# Side-chain requirements for a helical minibinder against RuvA

The surface covered by the starting binder lay mainly on the C-terminal helices of the Holliday junction branch migration complex subunit RuvA from Gammaproteobacteria. It consisted of a hydrophobic patch bordered by charged side chains. All structures and effects described here were predicted, and none rests on a binding measurement.

Target sequence: MIARLAGTLIFKQPPLMVIDVAGVGYEVEAPLSVFYNLPELGQPIVILTHLSIKDDSHTLYGFASESERTLFRQLLKISGIGAKLALTILSGASGEELARYVAESDSAALVRLPGIGKKTAERIIIELRDKLDVLPAAAGPTTSGDAGALPASAISEAITALNALGYKPQESSSLVRKVAKPDMDVEEIIRLALQSTVKP

Starting binder, 78 residues: DEARRLRRERRLANFRRALRRMARVFALLSANPGSPALRRMFRAHGTIMADFERELGESSFTRGDRLALRVLMREANQ

Modelled complex:
């Protein structure tokens, strides 16, 4: 079992990285959240690992904390959840959030994570119900008009923002024009356009 | 140098990928605003974006990036 690597980061292309330890390059797959805080190439790194041995492959999975690795291992025990889906879950929900989804039987929240269908969401809830520590959630409190002037400029800027978010130009234009009204500022147009992409 | 430029470009690409995820989470939360789980997921992405802002600096962002990020961060900080 390889539990930890301490070495030099020599390659990163999410979800993959390579860590050089005394001349041996270890390929590691990790949740995207691990990659958000990785150092530049050539810098020292320490990663916790899980070694997966299957018929014809040896794969190292990497984590920033012990709790994240433990949750990954628990997810792998669930029928229908492979390693890549487990990494996606850990990218889309913290361990605390996942524990809450399970405690509340919130399958709708799980289905909204990429790659999770209704059956998989139900399995996650059933299998993890007695395995995660859940703290009771406290309810937090807890969200121009120039005469004849610039609606085209606000529309254009809103389209630019949706393009940056990965919508195709025609989609961005359609979403923006559907919600835009005279005298809306660009931020309100963007907010409403994004809300319109998911129907209640 | 060239290696430093490539690392900055890759960090910016990952920023955009994370930003797109945050936008999707916002849309889902808007469709179900009573879910504490969606609110926590959205706030967690706000924290990740703040780290990117600090690391990359504002000059790294396009105008579209800045507008999208400003909207999402305002919503995340409510």
């Amino acid at each position: 079992m390889i539990a930890r690597l301490a070495g030099t980061l020599i390659f990163k292309q999410p979800p993959l990285m390579v860590i050089d330890v005394a001349g041996v390059g270890y390929e590691v797959e990790a949740p995207l959240s691990v990659f958000y805080n990785l150092p530049e190439l050539g810098q020292p790194i320490v990663i916790l690992t899980h070694l997966s041995i299957k018929d014809d492959s040896h794969t190292l999975y990497g984590f920033a904390s012990e709790s994240e690795r433990t949750l990954f291992r628990q997810l792998l025990k669930i029928s229908g959840i492979g390693a890549k889906l487990a990494l996606t879950i850990l990218s889309g929900a913290s361990g605390e959030e996942l524990a809450r989804y399970v405690a509340e039987s919130d399958s709708a929240a799980l289905v909204r994570l990429p790659g999770i269908g209704k059956k998989t969401a139900e399995r996650i809830i059933i299998e993890l119900r007695d395995k995660l520590d859940v703290l009771p959630a406290a309810a937090g409190p807890t969200t121009s008009g120039d005469a004849g002037a610039l609606p085209a400029s606000a529309i254009s800027e809103a389209i630019t923002a949706l393009n940056a978010l990965g919508y195709k130009p025609q989609e961005s234009s359609s979403l923006v024009r559907k919600v835009a009204k005279p005298d809306m500022d660009v931020e309100e147009i963007i907010r409403l356009a994004l809300q319109s992409t998911v129907k209640p | 140098d060239e290696a430093r430029r490539l690392r900055r470009e890759r960090r910016l690409a990952n920023f955009r990928r994370a930003l797109r995820r945050m936008a999707r989470v916002f849309a889902l939360l808007s469709a179900n605003p009573g879910s504490p789980a969606l609110r926590r997921m959205f706030r967690a992405h706000g924290t990740i974006m703040a780290d990117f802002e600090r690391e990359l600096g504002e000059s790294s962002f396009t105008r579209g990036d800045r507008l999208a990020l400003r909207v999402l961060m305002r919503e995340a900080n409510q």

On binder helix 1, L19, R20 and A23 surrounded target L165, F26 lay against target R191, L194 and Q195, and A27, L28 and A31 met target V198. Helix 3 added nonpolar contacts and salt bridges to target E157, E187 and R191. Each mutant was made from, and compared with, the best binder so far, termed the reference. Residues belong to the binder unless labelled as the target's.

## Helix 1 and the C-terminal surface of the target

R20W/A27W/F52I was tried, and modelled binding dropped sharply. In the reference, R20 and A27 had rested on target L165 and V198, respectively, while F52 in helix 2 had grazed target Y36. The mutant could not be placed reliably on the target. The tryptophans may have crowded the interface, although no single mutation could be blamed.

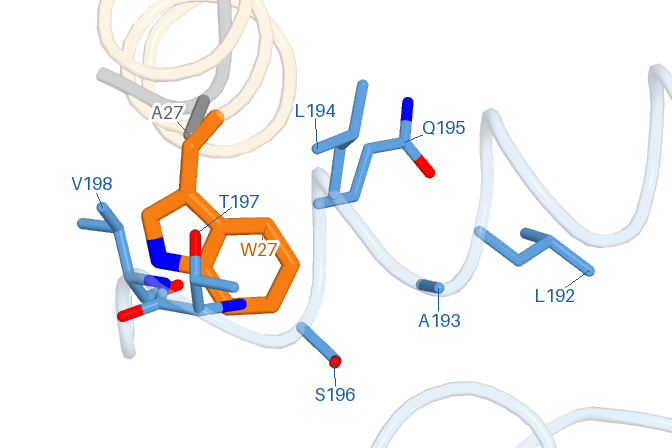
A27W overlaid on the reference pose near target L194, Q195 and V198, with the old side chain in gray, the new one in orange and target residues in blue. Only one of the repeated predictions is pictured each time, with dashes for its possible hydrogen bonds; the text counts only contacts that most of the models share.

Predicted binding with A27F alone worsened greatly. Alanine had sat against target V198, whereas phenylalanine left no dependable binding mode. Together with the preceding mutant, this suggested that position 27 had too little room for an aromatic ring.

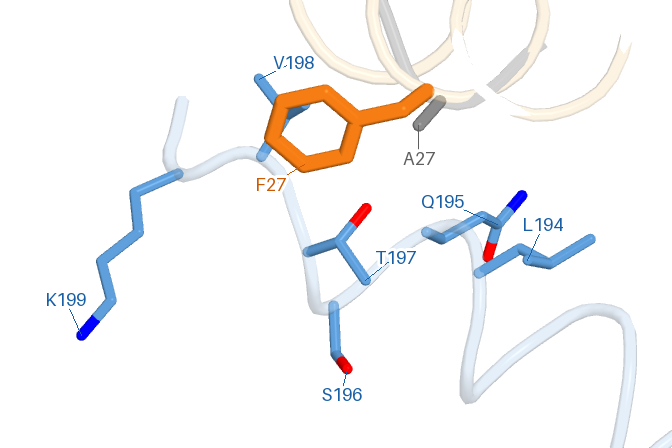
A27F overlaid on the reference pose, with target residues L194 to K199.

When R10K was introduced into the reference, computed binding was essentially unchanged. Neither side chain made a persistent target contact from this helix 1 position, although the binder shifted. The exchange preserved the positive charge and was not retained.

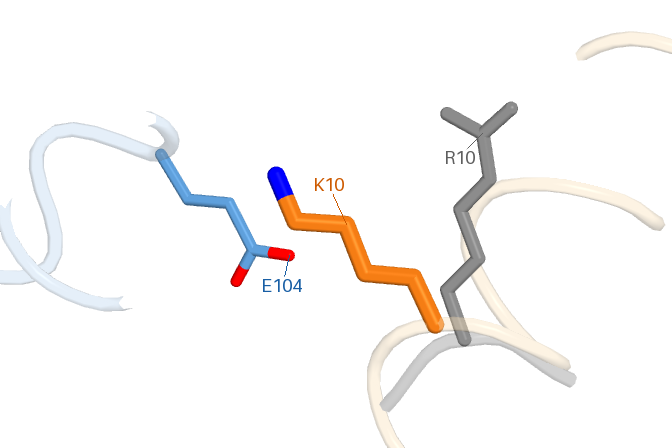
R10K near target E104, with the reference binder overlaid on the new pose.

Predicted affinity after F26A/R39K/E75V stood far below that of the reference. F26 had covered target R191, L194 and Q195, and E75 in helix 3 had formed a salt bridge with target R191; R39 in helix 2 had lacked a stable partner. No reliable complex emerged. Loss of the ring, the carboxylate or both plausibly undermined the interface around target R191.

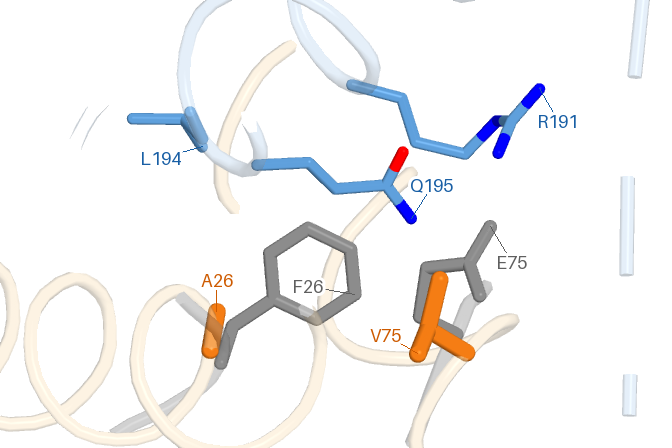
F26A and E75V overlaid on the reference pose beside target R191, L194 and Q195.

## Helix 2

A37T/R40S/R43K was tried, and modelled binding rose. None of the original side chains had engaged the target consistently. In a shifted pose, T37 met target P15 and L32, S40 met target P114, and K43 remained free. Helix 1 also gained salt bridges from R11 to target D106 and from R17 to target E96, with R17 resting against target E97.

The threonine methyl group suited its nonpolar neighbours, and the shorter serine may have let helix 2 approach, but these contributions were not separated. This mutant became the reference.

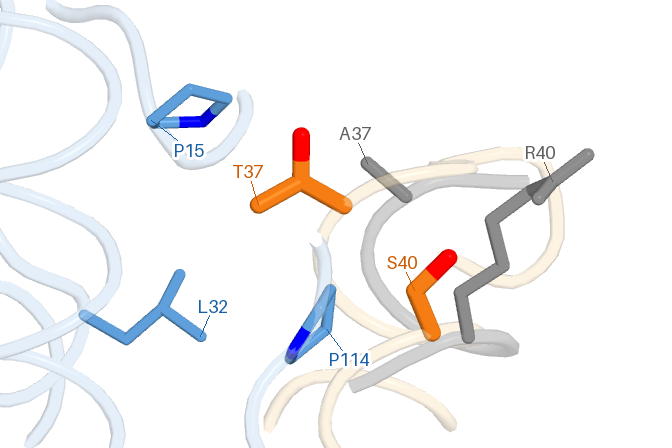
A37T and R40S with target P15, L32 and P114, the previous binder overlaid on the new pose.

Predicted binding with M41Q worsened. M41 had nestled among target L32, T88, S91, G92 and P114, whereas glutamine kept no lasting contact and the binder adopted a different pose. Since the side chains are similar in length, the polar amide was probably a poor substitute for methionine's hydrophobic surface. M41 was kept.

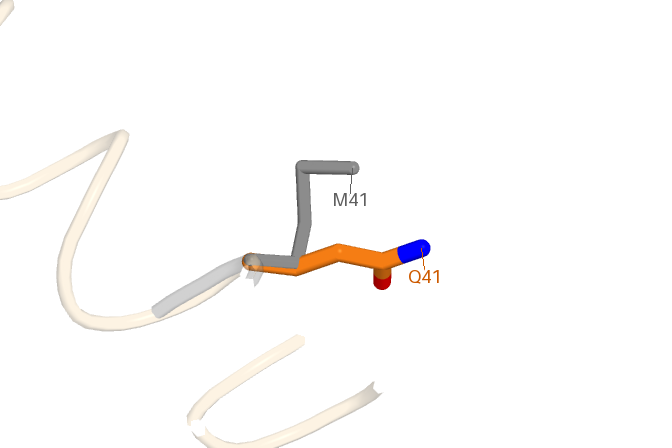
M41Q with the reference binder overlaid on the new pose and no target residue near enough to be drawn.

## Helices 1 and 3 along the interface rim

When R8K/R21Q/V71A was introduced, computed binding was greatly weakened. In helix 1, position 8 had no steady partner before or after. R21 had hydrogen-bonded to the backbone of target G92 and paired with target E97, and Q21 did neither. In helix 3, A71 still touched target E187 and I190 but exchanged valine's packing against target R191 for a backbone hydrogen bond.

The binder shifted, bringing R17 to target Y36 and A27 to target V198 while breaking the R11 and R17 salt bridges. Lost charge pairing and reduced nonpolar bulk may both have contributed.

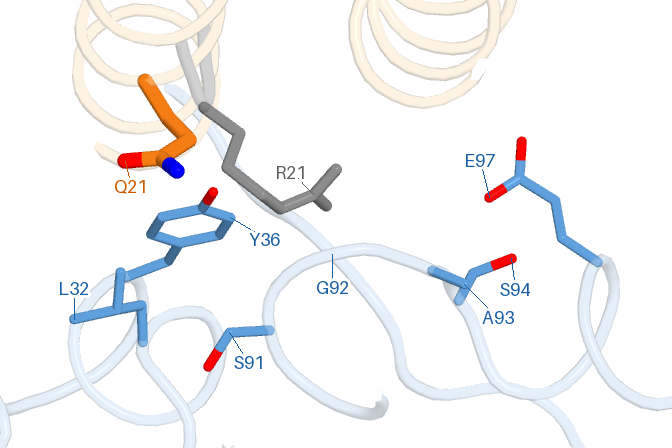
R21Q with surrounding target residues, including Y36, G92 and E97.

Predicted affinity after D65E stood above that of the reference. Aspartate at this helix 3 position had only brushed target A164, whereas glutamate hydrogen-bonded to T143 in a target loop. R16 also settled against target P141 and T142, and R11 gained a salt bridge to target E104. The extra methylene probably gave the carboxylate the reach it needed. D65E was carried forward into the reference.

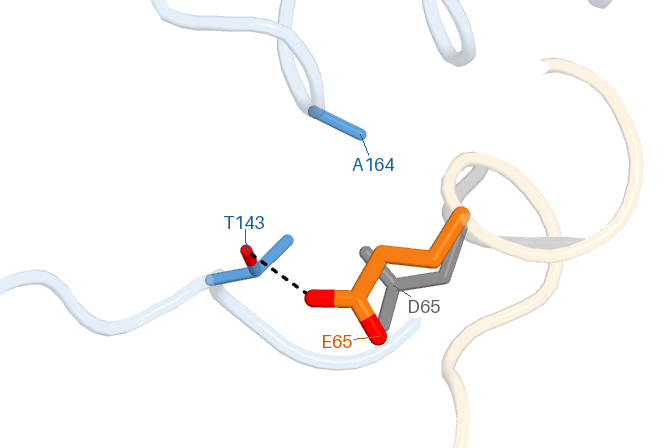
D65E with target T143 and A164.

R21F/T37M/L72I was tried, and modelled binding fell steeply. R21 had lain against target G92 and A93 and paired with target E97, but F21 merely skimmed target Y36. In a different pose, M37 of helix 2 met target E97 instead of target P15 and L32. Position 72 in helix 3 stayed marginal, keeping a slight contact with target L194 and losing that with target L165. Removing the charge at 21 or lengthening residue 37 could have driven the rearrangement.

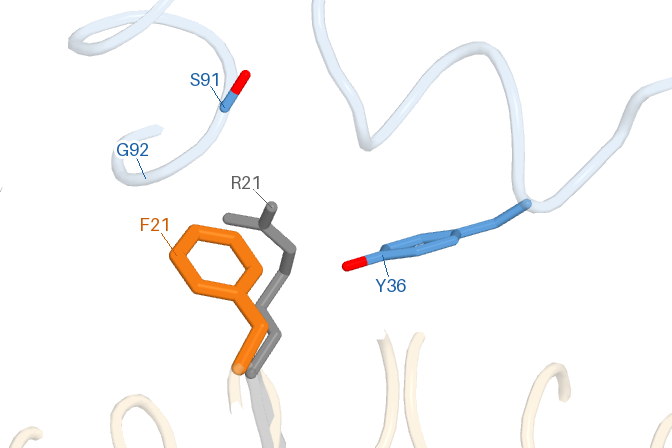
R21F near target Y36, S91 and G92, with the reference binder overlaid on the new pose.

Predicted binding with A31R held steady. At the end of helix 1, arginine preserved alanine's contact with target V198 and added hydrogen bonds to the backbone of target Q195 and V198. Elsewhere, R24 engaged target Y167 and L28 met target L32, while R16 left target T142 and A27 left target V198. Gains and losses may have cancelled, and the mutation was not adopted.

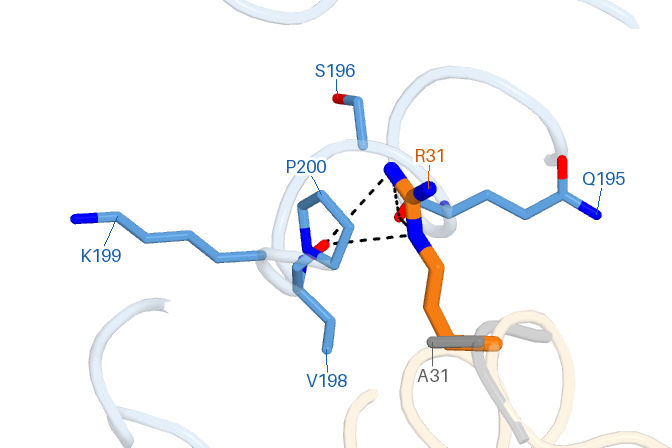
A31R beside target Q195, S196, V198, K199 and P200.

When A18I was introduced into helix 1, computed binding was weakened. Alanine had made only glancing contact with target E97, and isoleucine added an equally faint one with target Y101. N14 gained a hydrogen bond to target R100, but the salt bridges from R11 to target E104 and from R17 to target E96 disappeared, as did the contact of R16 with target T142. The local contacts explained little; the branched side chain may have disturbed its neighbours.

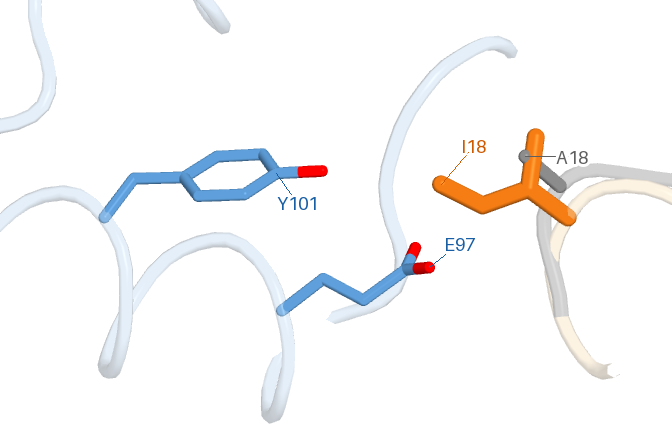
A18I with target E97 and Y101.

Predicted affinity after R21Q alone stood below that of the reference. Arginine's packing against target G92 and A93 and its salt bridge to target E97 gave way to slight contacts with target S94 and E97, in a different pose. This isolated change suggested that a long, positively charged side chain helped to orient the binder, consistent with the earlier glutamine and phenylalanine mutants.

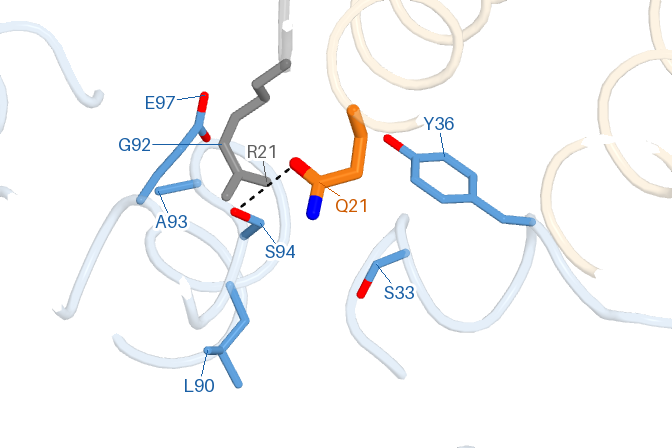
R21Q among target residues including G92, A93, S94 and E97.

## The hydrophobic patch and its charged border

F26Y/R63G/R74L was tried, and modelled binding dropped markedly. Y26 stayed against target R191 and L194 and hydrogen-bonded to target Q195. In helix 3, however, G63 lost the salt bridge to target E157 and a backbone hydrogen bond to target D146, and L74 lost the salt bridge to target E187.

As the binder shifted, L67 reached target A161 and I190, but R11 lost its salt bridges and R16 left target T142. Removal of the arginines seemed the likelier cause, although tyrosine was not tested alone.

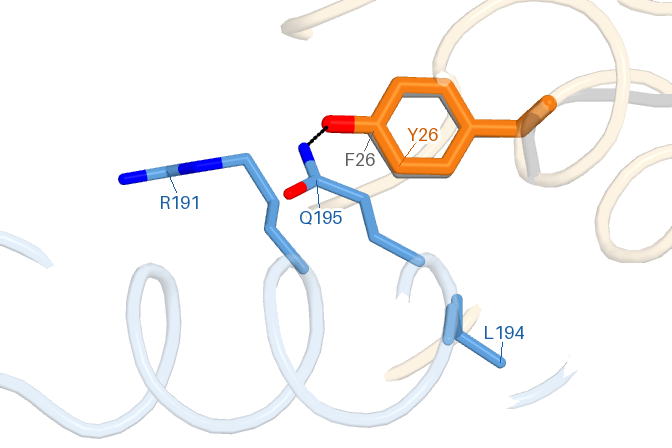
F26Y with target R191, L194 and Q195, the reference binder overlaid on the new pose.

Predicted binding with E65Y/V71W/R74H worsened greatly. In helix 3 of the reference, E65 had bonded to target T143, V71 had fitted against target E187, I190 and R191, and R74 had paired with target E187. The mutant had no well-defined placement. Tryptophan may have overfilled the valine site, and a mostly neutral histidine would replace arginine poorly, but the individual effects remained unresolved.

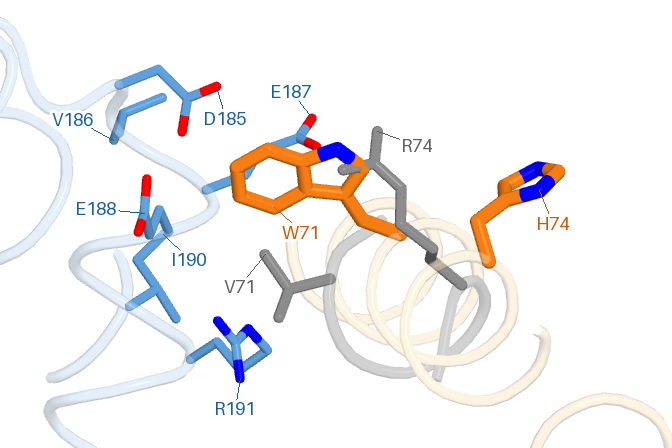
V71W and R74H overlaid on the reference pose near target E187, I190 and R191.

When R21M/F26S/R63K was introduced, computed binding was severely weakened. R21 and R63 had paired with target E97 and E157, respectively, and F26 had covered target R191, L194 and Q195. No trustworthy complex was obtained. Lysine conserved the charge at 63, so the missing charge at 21 and ring at 26 were more plausible, though unproven, causes.

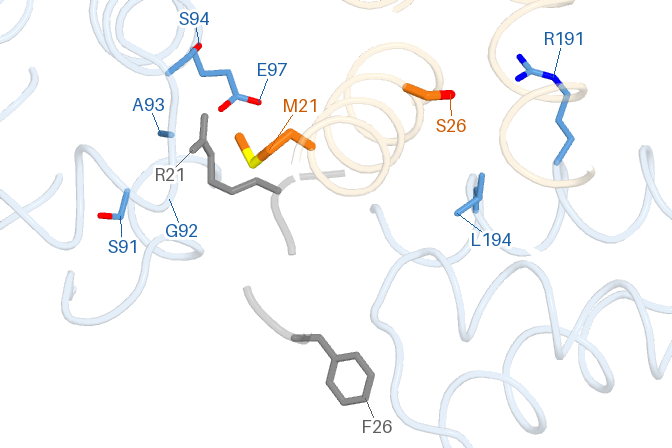
R21M and F26S with target residues including G92, E97, R191 and L194.

## The complete interface

The best design carried A37T/R40S/R43K/D65E and was predicted to bind far better than the starting binder.

Final sequence: DEARRLRRERRLANFRRALRRMARVFALLSANPGSPTLRSMFKAHGTIMADFERELGESSFTRGERLALRVLMREANQ

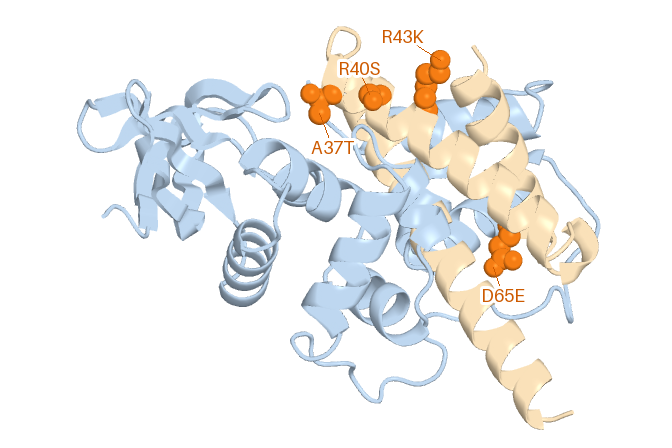
The final complex, with the target in pale blue, the binder in pale orange and side chains that differ from the start as orange spheres.

The predictions favored closely fitted nonpolar residues on the target's C-terminal helix: an aromatic ring at 26, a small side chain at 27 and valine at 71. On helix 2 they favored methionine at 41 and threonine at 37, both against target L32. Around these sites they favored glutamate at 65, reaching target T143, and arginines at 21, 63 and 74, facing target E97, E157 and E187, respectively. Single mutations supported the preferences at 21, 27, 41 and 65; the others were inferred from combined mutants.

The predictions argued against added bulk at 18 or 27, a polar amide at 41, and neutral replacements for the arginines that met the target's acidic residues.